Designing a minibinder against an archaeal NAD(P)H-hydrate dehydratase

Let's begin with a proline. It sits in a helical stretch of our target, an archaeal ADP-dependent (S)-NAD(P)H-hydrate dehydratase, and its ring offers a small nonpolar surface in the middle of the site.

Here is the target: MARKTLTTALVKKFIPSRKSKSRKGENGIVLVVGGSYIYHGAPILSSIAALRSGTDLVYTSVPKINVASTRSVSPNLIVIPLVDQKLTRGAVNKLLGALPRKLDSATIGMGLAIQEKNALLHLVKSLLDRDVRLSLDASALIPEVLPLLANKNVVVTPHAGEFKRLFGQVPSNSKNERIKLVEEKAKEFGITVLLKGSTDIISNGSTTYLYEKKIPAMTVGGTGDVLSGLVAGLLSKNRKPLESAAAAAFINGLAGKVVQKKLGLHMTSMDLLPEISTVMKPFDKIM

And here is our starting design, a 65-residue minibinder: MIRSYNGGRYYYIKAKSSSSKKKLYKYFLKKLREEGFKDSDFEKPLFWRDDKANEAWLFVERRKR

This is the structural model for those sequences.
């Protein structure tokens, strides 16, 4: 089991070069599925983060009641309505029929209310069957999803409570035991696990990356939604889930450091979004 | 056929989409009885069908204790 602390030098290897002659859609097409009546902003944060990560196209799927508010935030979002306020099998079937033929990655769960567990399972399976790389967060992190994810190009991004819900075990207060548990669960299912905390632990069961964030200002709501968008944006361009998740955690932290320097303890998660571009520009490689 | 995970908390089976929920659940409970479980050890059955993939899935949760 190899364990490494994330550095700029490592993350440079995880971010792919862009071809000078690439065409529209060749540098990532991402689907974001999230949102509810109350938590309308979560998929918006994820979608803009995915765009700022250098992704060509982002499709944002939110409940119909949230469509107008989502569209009003940015002309760069392509919005596909979910016909019901909570995720249902019928809403999933309509979403799947509306997707572009080419889709590289998706992130599912931020702010999402799920009426029917089988709707989530069907969405996840249908996207995996299309070779779409997935990031699951928040309400999508239920135990029933795990057999579908097994040995697929998937990242799960739990905080401690979601980790318990997903895997049935509470992350240890002991740092070494916590890392070991993450490694064991990632290996058991053949997936990438990003356990969020003061130290982000990112493992696929063979290699583990650690990122210690010392950014007090980032306790605000929505930083996890930004992270979910970053994971999906990077997954759209790098088929290796471990590298994509590790780079996303690192970039989220770099953006947070820039914002804290400017605003102190007075940031919102919206303030992270433009700084993603700022901190990622030095990683740009054009071939 | 029947698989478990999360320390034996969850069980699932995959079958052809033509399988009925009733028949699949009876088969599932029969197989778990062969392993020494009682029907009352399980709860919250979740059945769903993916006709395009020719699959039907059944999940059950093992009751605590």
């Amino acid at each position: 089991m190899a364990r490494k602390t994330l550095t700029t030098a490592l993350v440079k290897k995880f971010i792919p070069s862009r071809k000078s002659k690439s065409r529209k859609g060749e540098n990532g097409i991402v689907l974001v599925v999230g949102g509810s009546y109350i938590y309308h902003g979560a998929p918006i944060l994820s979608s803009i983060a995915a765009l700022r990560s250098g992704t060509d196209l982002v499709y944002t799927s939110v409940p119909k009641i949230n469509v107008a508010s989502t569209r009003s935030v940015s002309p760069n979002l392509i919005v596909i309505p979910l016909v019901d306020q909570k995720l249902t099998r019928g809403a999933v079937n309509k979403l799947l029929g509306a997707l572009p033929r080419k889709l590289d990655s998706a992130t599912i769960g931020m702010g999402l209310a799920i009426q029917e567990k089988n709707a989530l399972l069907h969405l996840v399976k249908s996207l995996l069957d299309r070779d779409v790389r997935l990031s699951l967060d928040a309400s999508a992190l239920i135990p029933e999803v795990l057999p579908l994810l097994a040995n697929k190009n998937v990242v799960v991004t739990p905080h401690a409570g979601e980790f318990k819900r997903l895997f049935g075990q509470v992350p240890s207060n002991s740092k070494n035991e916590r890392i070991k548990l993450v490694e064991e669960k990632a290996k058991e299912f053949g997936i990438t696990v990003l356990l969020k905390g003061s130290t982000d632990i990112i493992s696929n069961g063979s290699t583990t990356y650690l990122y210690e964030k010392k950014i007090p200002a980032m306790t605000v709501g929505g930083t996890g939604d930004v992270l979910s968008g970053l994971v999906a944006g990077l997954l759209s361009k790098n088929r290796k889930p471990l590298e994509s998740a590790a780079a996303a955690a690192f970039i989220n932290g770099l953006a947070g450091k820039v914002v804290q320097k400017k605003l102190g303890l007075h940031m919102t998660s919206m303030d992270l979004l433009p700084e993603i571009s700022t901190v990622m520009k030095p990683f740009d490689k054009i071939m | 056929m029947i698989r478990s995970y999360n320390g034996g908390r969850y069980y699932y089976i995959k079958a052809k989409s033509s399988s009925s929920k009733k028949k699949l659940y009876k088969y599932f409970l029969k197989k778990l009885r062969e392993e020494g479980f009682k029907d009352s050890d399980f709860e919250k059955p979740l059945f769903w069908r993916d006709d395009k993939a020719n699959e039907a899935w059944l999940f059950v949760e093992r009751r605590k204790r």

Every structure and every statement about binding here comes from a computer prediction, not a measurement.

That proline is the target's Pro147. Around it lie Pro143, Glu144, Leu146 and Leu148, with Phe167 and Phe189 on one side and a helix bearing Asn118, Leu121, His122 and Lys125 on the other. The binder meets this surface mainly with four strands. Each variant is made from, and compared with, the best design so far, which I'll call the template.

1. We start with Y12L, on the binder's second strand, where Tyr12 rests against the target's Pro147. This edit is expected to weaken binding greatly. Leucine still reaches the proline, but the binder's Tyr5 loses the target's Leu146, and its Trp48 loses Leu148. The likely cost is a shift in the surrounding fit.

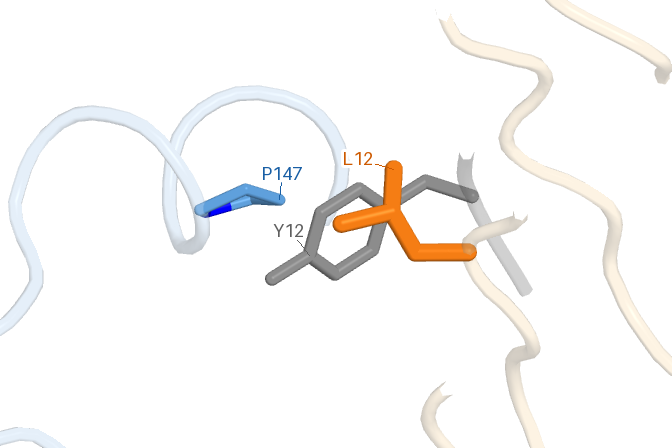
Y12L beside the target's Pro147, with the old side chain in gray, the new one in orange and target residues in blue. Throughout, dashed lines are the polar contacts of just the one model drawn; some don't hold up in repeat predictions, and the text doesn't count them.

2. Next comes Y5Q+D50N+E55S. The binder's Tyr5, on the first strand, hydrogen-bonds to the backbone of the target's Pro143 and lies against Pro143, Leu146, Pro147 and Phe189. Binder residues Asp50 and Glu55 form salt bridges with the target's Lys125. Binding-wise, this variant is predicted to be severely impaired. The model finds no reliable placement for it. Losing the aromatic ring could be responsible, as could losing the charges.

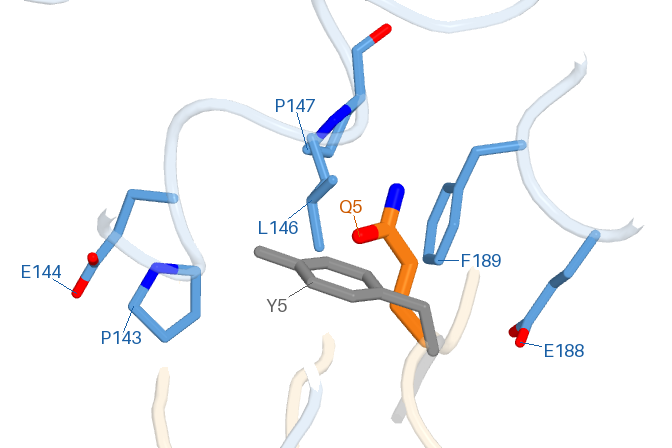
Y5Q, laid onto the template's pose, with the target's Pro143, Leu146, Pro147 and Phe189.

3. Now take Y10F+Y12V+W48Y. The binder's Tyr10 touches the target's Pro143, and Tyr12 touches Pro147. Its Trp48, on the third strand, spreads over the target's Asn118, Leu121, His122, Lys125 and Leu148. From what the model says, this combination likely enhances binding, and it becomes the template. Phe10 and Val12 keep their proline contacts. Tyr48 gives up Leu148 but adds a hydrogen bond to His122, a plausible benefit, though we can't credit any one edit. Notice that valine is accepted here at position 12, so shrinking that side chain may not fully explain the leucine result.

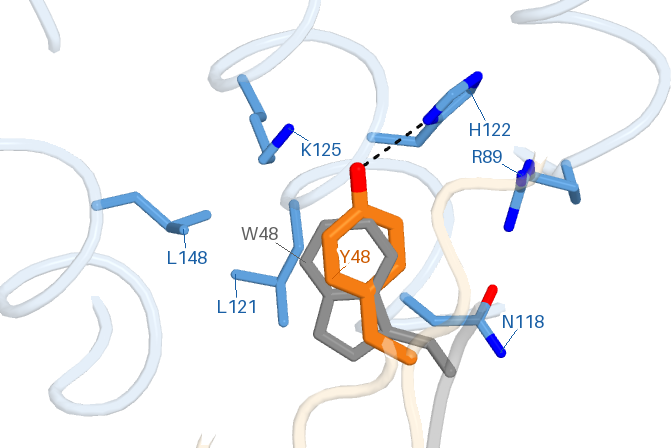
W48Y among the target's Asn118, Leu121, His122, Lys125 and Leu148.

4. In Y5L+V12E+E55Q, we change the binder's Tyr5 and Val12, both against the target's Pro147, and Glu55, which pairs with the target's Lys125. These edits are expected to weaken binding sharply. No dependable bound structure emerges. Leucine lacks tyrosine's hydroxyl, glutamate puts a charge beside a nonpolar ring, and glutamine cannot make a salt bridge; any of these might contribute.

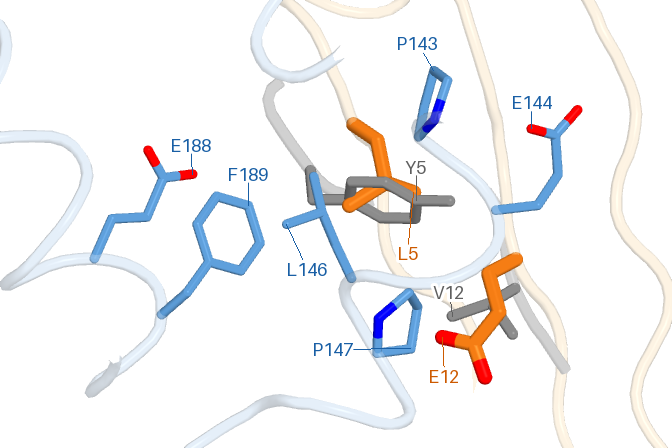
Y5L+V12E near the target's Pro143, Leu146, Pro147 and Phe189.

5. Consider Y48V+E55R+F59V. The binder's Tyr48 bonds to the target's His122, and its Glu55 pairs with Lys125. Phe59, on the binder's fourth strand, covers the target's Leu121, Glu144 and Pro147. For binding, this variant is modelled as badly impaired. Its position on the target is uncertain. Plausibly the valines are too short to replace the rings, while arginine brings a positive charge toward the lysine.

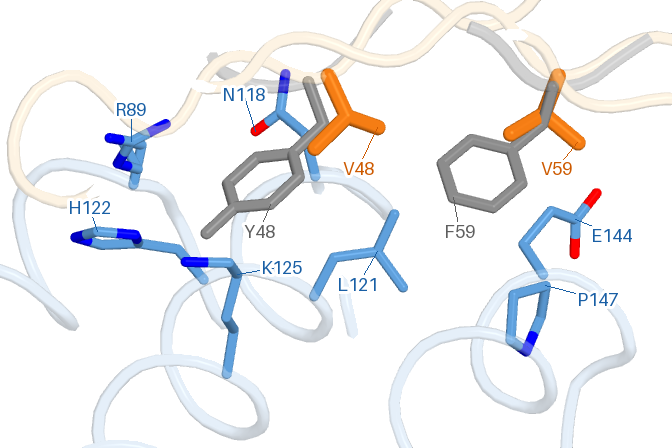
Y48V+F59V, laid onto the template's pose, with the target's Leu121, His122, Glu144 and Pro147.

6. Y48R changes only the binder tyrosine that lies along the target's Asn118, Leu121, His122 and Lys125. Going by the model, it likely diminishes binding a great deal. The binder has no trustworthy docking position. Arginine can donate hydrogen bonds, but I'd infer that a flexible, positive side chain is a poor substitute for a ring next to Leu121 and Lys125.

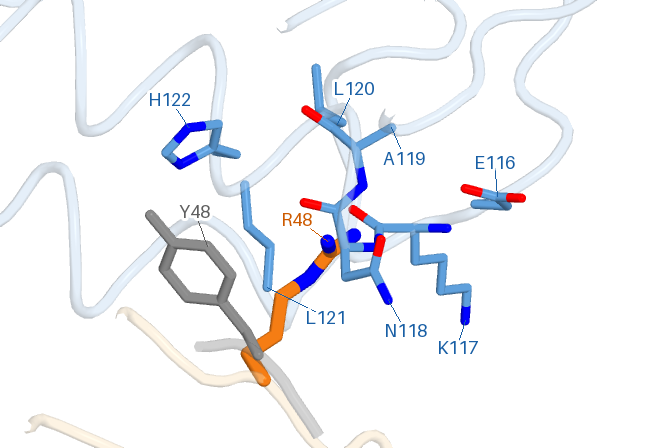
Y48R, laid onto the template's pose, by the target's Lys117, Asn118, Leu121 and His122.

7. We turn to L46K+R49Y+F59H. The binder's Leu46 leans on the target's Lys117 and Glu144, its Arg49 makes a backbone hydrogen bond to Arg89, and its Phe59 covers Leu121, Glu144 and Pro147. This set is expected to weaken binding substantially. The model cannot settle on a complex. The new lysine may be repelled by Lys117, and histidine may be too polar for the surface that phenylalanine covered.

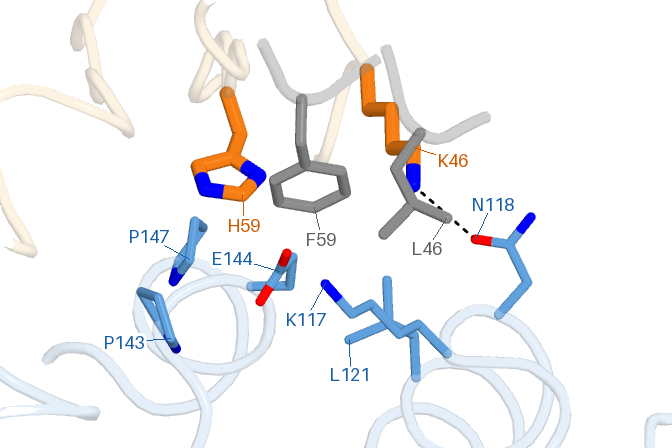
L46K+F59H with the target's Lys117, Leu121, Glu144 and Pro147.

8. F59W enlarges the binder ring that sits over the target's Leu121, Glu144 and Pro147. In predicted binding, the F59W variant is improved, and it becomes the template. Tryptophan keeps Leu121 and Glu144, lets go of Pro147, and gains a hydrogen bond to the backbone of Glu144. Elsewhere, the binder's Trp57 slips off the target's Lys125. The gain probably comes from the indole, which supplies both a broad nonpolar face and an NH donor.

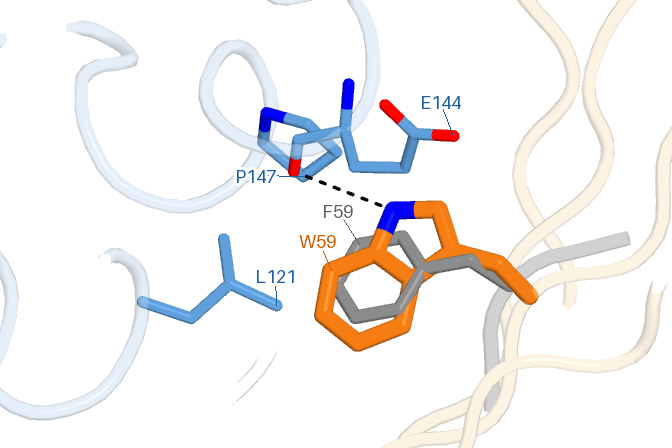
F59W beside the target's Leu121, Glu144 and Pro147.

9. Here is N6L+L46M+E55R. Asn6, in a binder loop, hydrogen-bonds to the backbone of the target's Leu166 and touches Phe167. The binder's Leu46 meets the target's Lys117 and Glu144, and Glu55 meets Lys125. The model suggests that these edits diminish binding heavily. It gives no credible arrangement of the two chains. Leucine's side chain cannot hydrogen-bond, and arginine reverses the charge facing Lys125, so there are at least two possible causes.

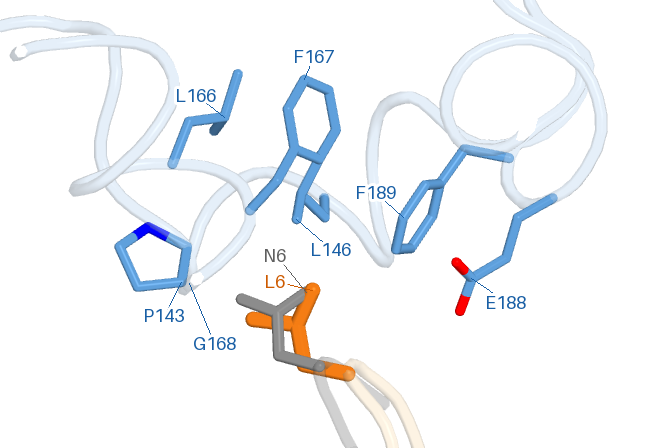
N6L near the target's Leu166, Phe167 and Phe189.

10. R3H+F10H+F47H brings in three histidines. The binder's Arg3 only grazes the target's Pro147, its Phe10 rests on Pro143, and its Phe47 brushes Asn118. These edits are expected to leave binding about as is, so we keep the template. His3 makes no lasting contact, while His10 and His47 touch what their predecessors did. The binder's Asn6 picks up hydrogen bonds to the target's Lys185 and Glu188. Positions 3 and 47 seem peripheral, and position 10 appears to accept different rings.

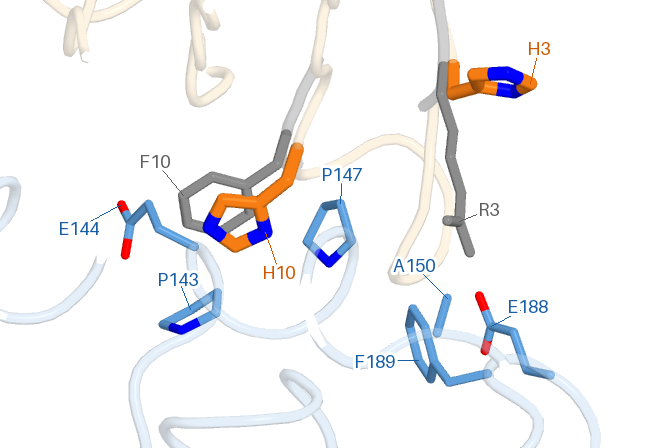
R3H+F10H with the target's Pro143, Glu144 and Pro147.

11. Now Y5W+R49L+A53G. The binder's Tyr5 bonds to the backbone of the target's Pro143, Arg49 bonds through its own backbone to Arg89, and Ala53, in a loop, skims Lys125 and Asp129. Binding-wise, this variant is computed to be strongly impaired. Trp5 keeps the target's Pro147 and Phe189 but loses Leu146 and Pro143, hydrogen bond included. Leu49 retains the backbone bond, and Gly53 has no steady partner. The third strand's contacts also rearrange: binder Asp50 leaves the target's Lys125, while Asp51 pairs with Arg89. An ill-fitting tryptophan is one possible explanation, but it isn't tested alone.

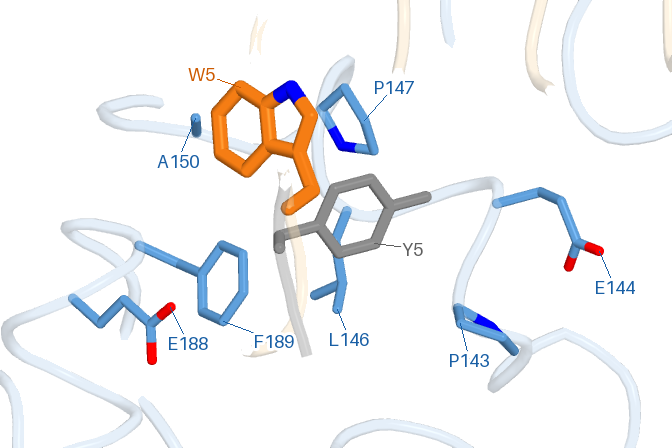
Y5W among the target's Pro143, Leu146, Pro147 and Phe189.

12. D50V replaces a binder aspartate that pairs with the target's Lys125 but also sits near the like-charged Asp129. From what the model says, D50V likely diminishes binding by a wide margin. Valine still touches Lys125, yet the salt bridge is gone, and so is the one from the binder's Glu55. Apparently, relieving the repulsion doesn't pay for leaving that lysine without an acidic partner.

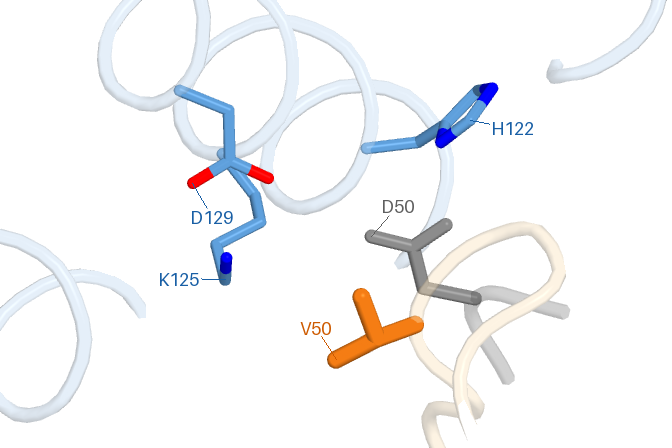
D50V beside the target's His122, Lys125 and Asp129.

13. In N6F+Y48F+W57Y, the edited binder residues are Asn6, bonded to the target's Leu166 backbone, Tyr48, bonded to His122, and Trp57, resting on Leu148. Together these edits are expected to weaken binding drastically. The bound geometry is unresolved. Neither phenylalanine side chain can make a hydrogen bond, and tyrosine offers Leu148 a smaller ring, so even keeping aromatics may not be enough.

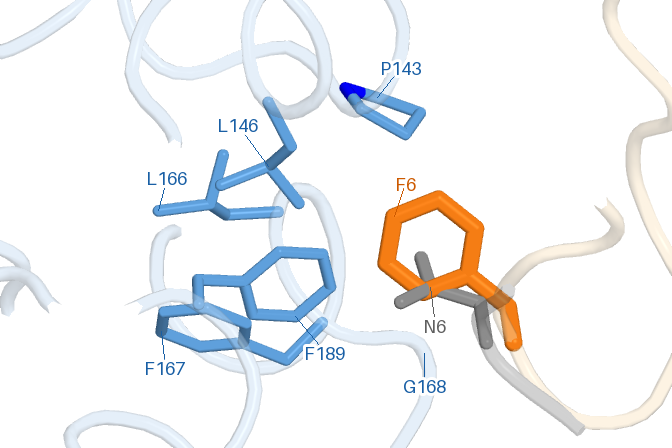
N6F near the target's Leu166, Phe167 and Phe189.

14. F47W alters a binder residue that makes only glancing contact with the target's Asn118. As modelled, binding of this variant is essentially unchanged, and the template stays. Tryptophan is just as marginal there, which probably explains its small effect. The binder's Trp57 gains the target's Pro147, while Tyr48 loses Leu121 and Asp50 loses its bridge to Lys125. So that bridge alone seems dispensable when Glu55 keeps its own.

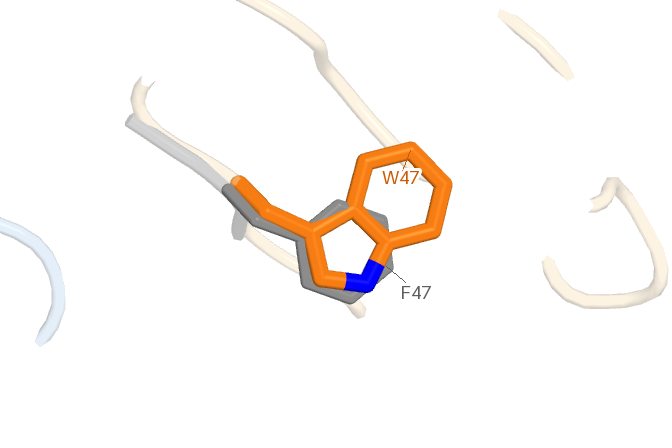
F47W, with no target residue close enough to be drawn.

15. N6V+Y48T+W57Y changes the binder's contacts with the target's Leu166 and Phe167, with the His122 helix, and with Leu148. The model indicates that it likely diminishes binding severely. No convincing complex is found. Valine cannot reproduce asparagine's side-chain bonding, and threonine's hydroxyl has much less reach than tyrosine's. W57Y again comes with other edits, so its own effect remains unknown.

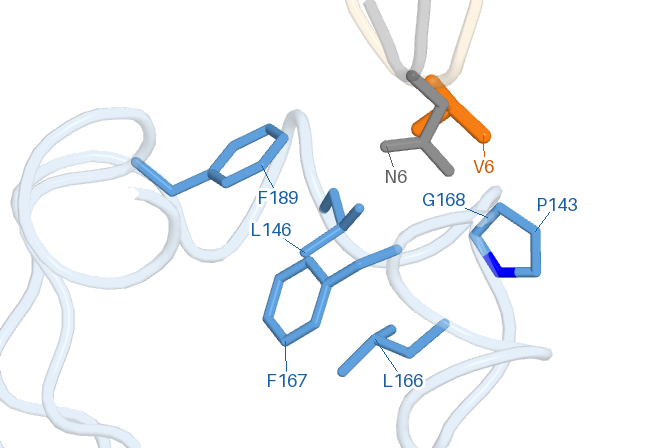
N6V near the target's Leu166, Phe167 and Phe189.

The best design overall is variant 8, carrying Y10F+Y12V+W48Y+F59W. It is predicted to bind better than the start, and the model is confident of its interface.

Its sequence is: MIRSYNGGRFYVIKAKSSSSKKKLYKYFLKKLREEGFKDSDFEKPLFYRDDKANEAWLWVERRKR

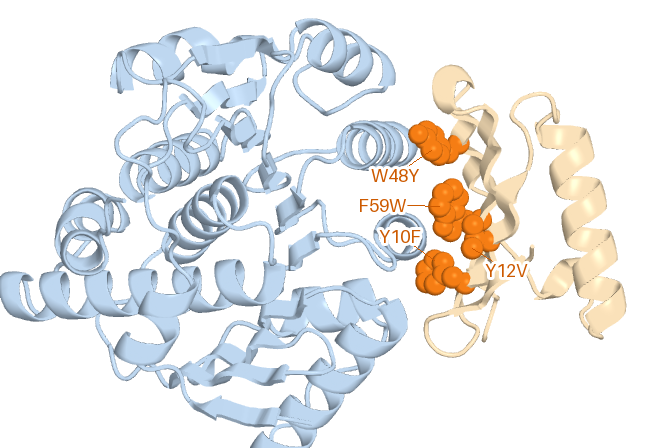
The final complex, with the target in pale blue, the binder in pale orange and the side chains that differ from the start as orange spheres.

So what does this target want? The predictions favor aromatic rings that also make a hydrogen bond: binder Tyr48 to the target's His122, Trp59 to the Glu144 backbone, and Tyr5 to the Pro143 backbone. They favor acidic side chains at binder positions 50 and 55, facing the target's Lys125. Around these, the best design has binder Asn6 bonded to the target's Leu166, a ring at position 10 on Pro143, Val12 on Pro147, Leu46 against Lys117 and Glu144, and Trp57 on Leu148. Support for positions 5, 6, 46, 55 and 57 is less direct, since they are only ever edited alongside others. Binder positions 3 and 47 look tolerant of change. The predictions argue against leucine at 12, arginine at 48 and valine at 50, and, more tentatively, against small side chains in place of the key rings or a positive charge facing Lys125.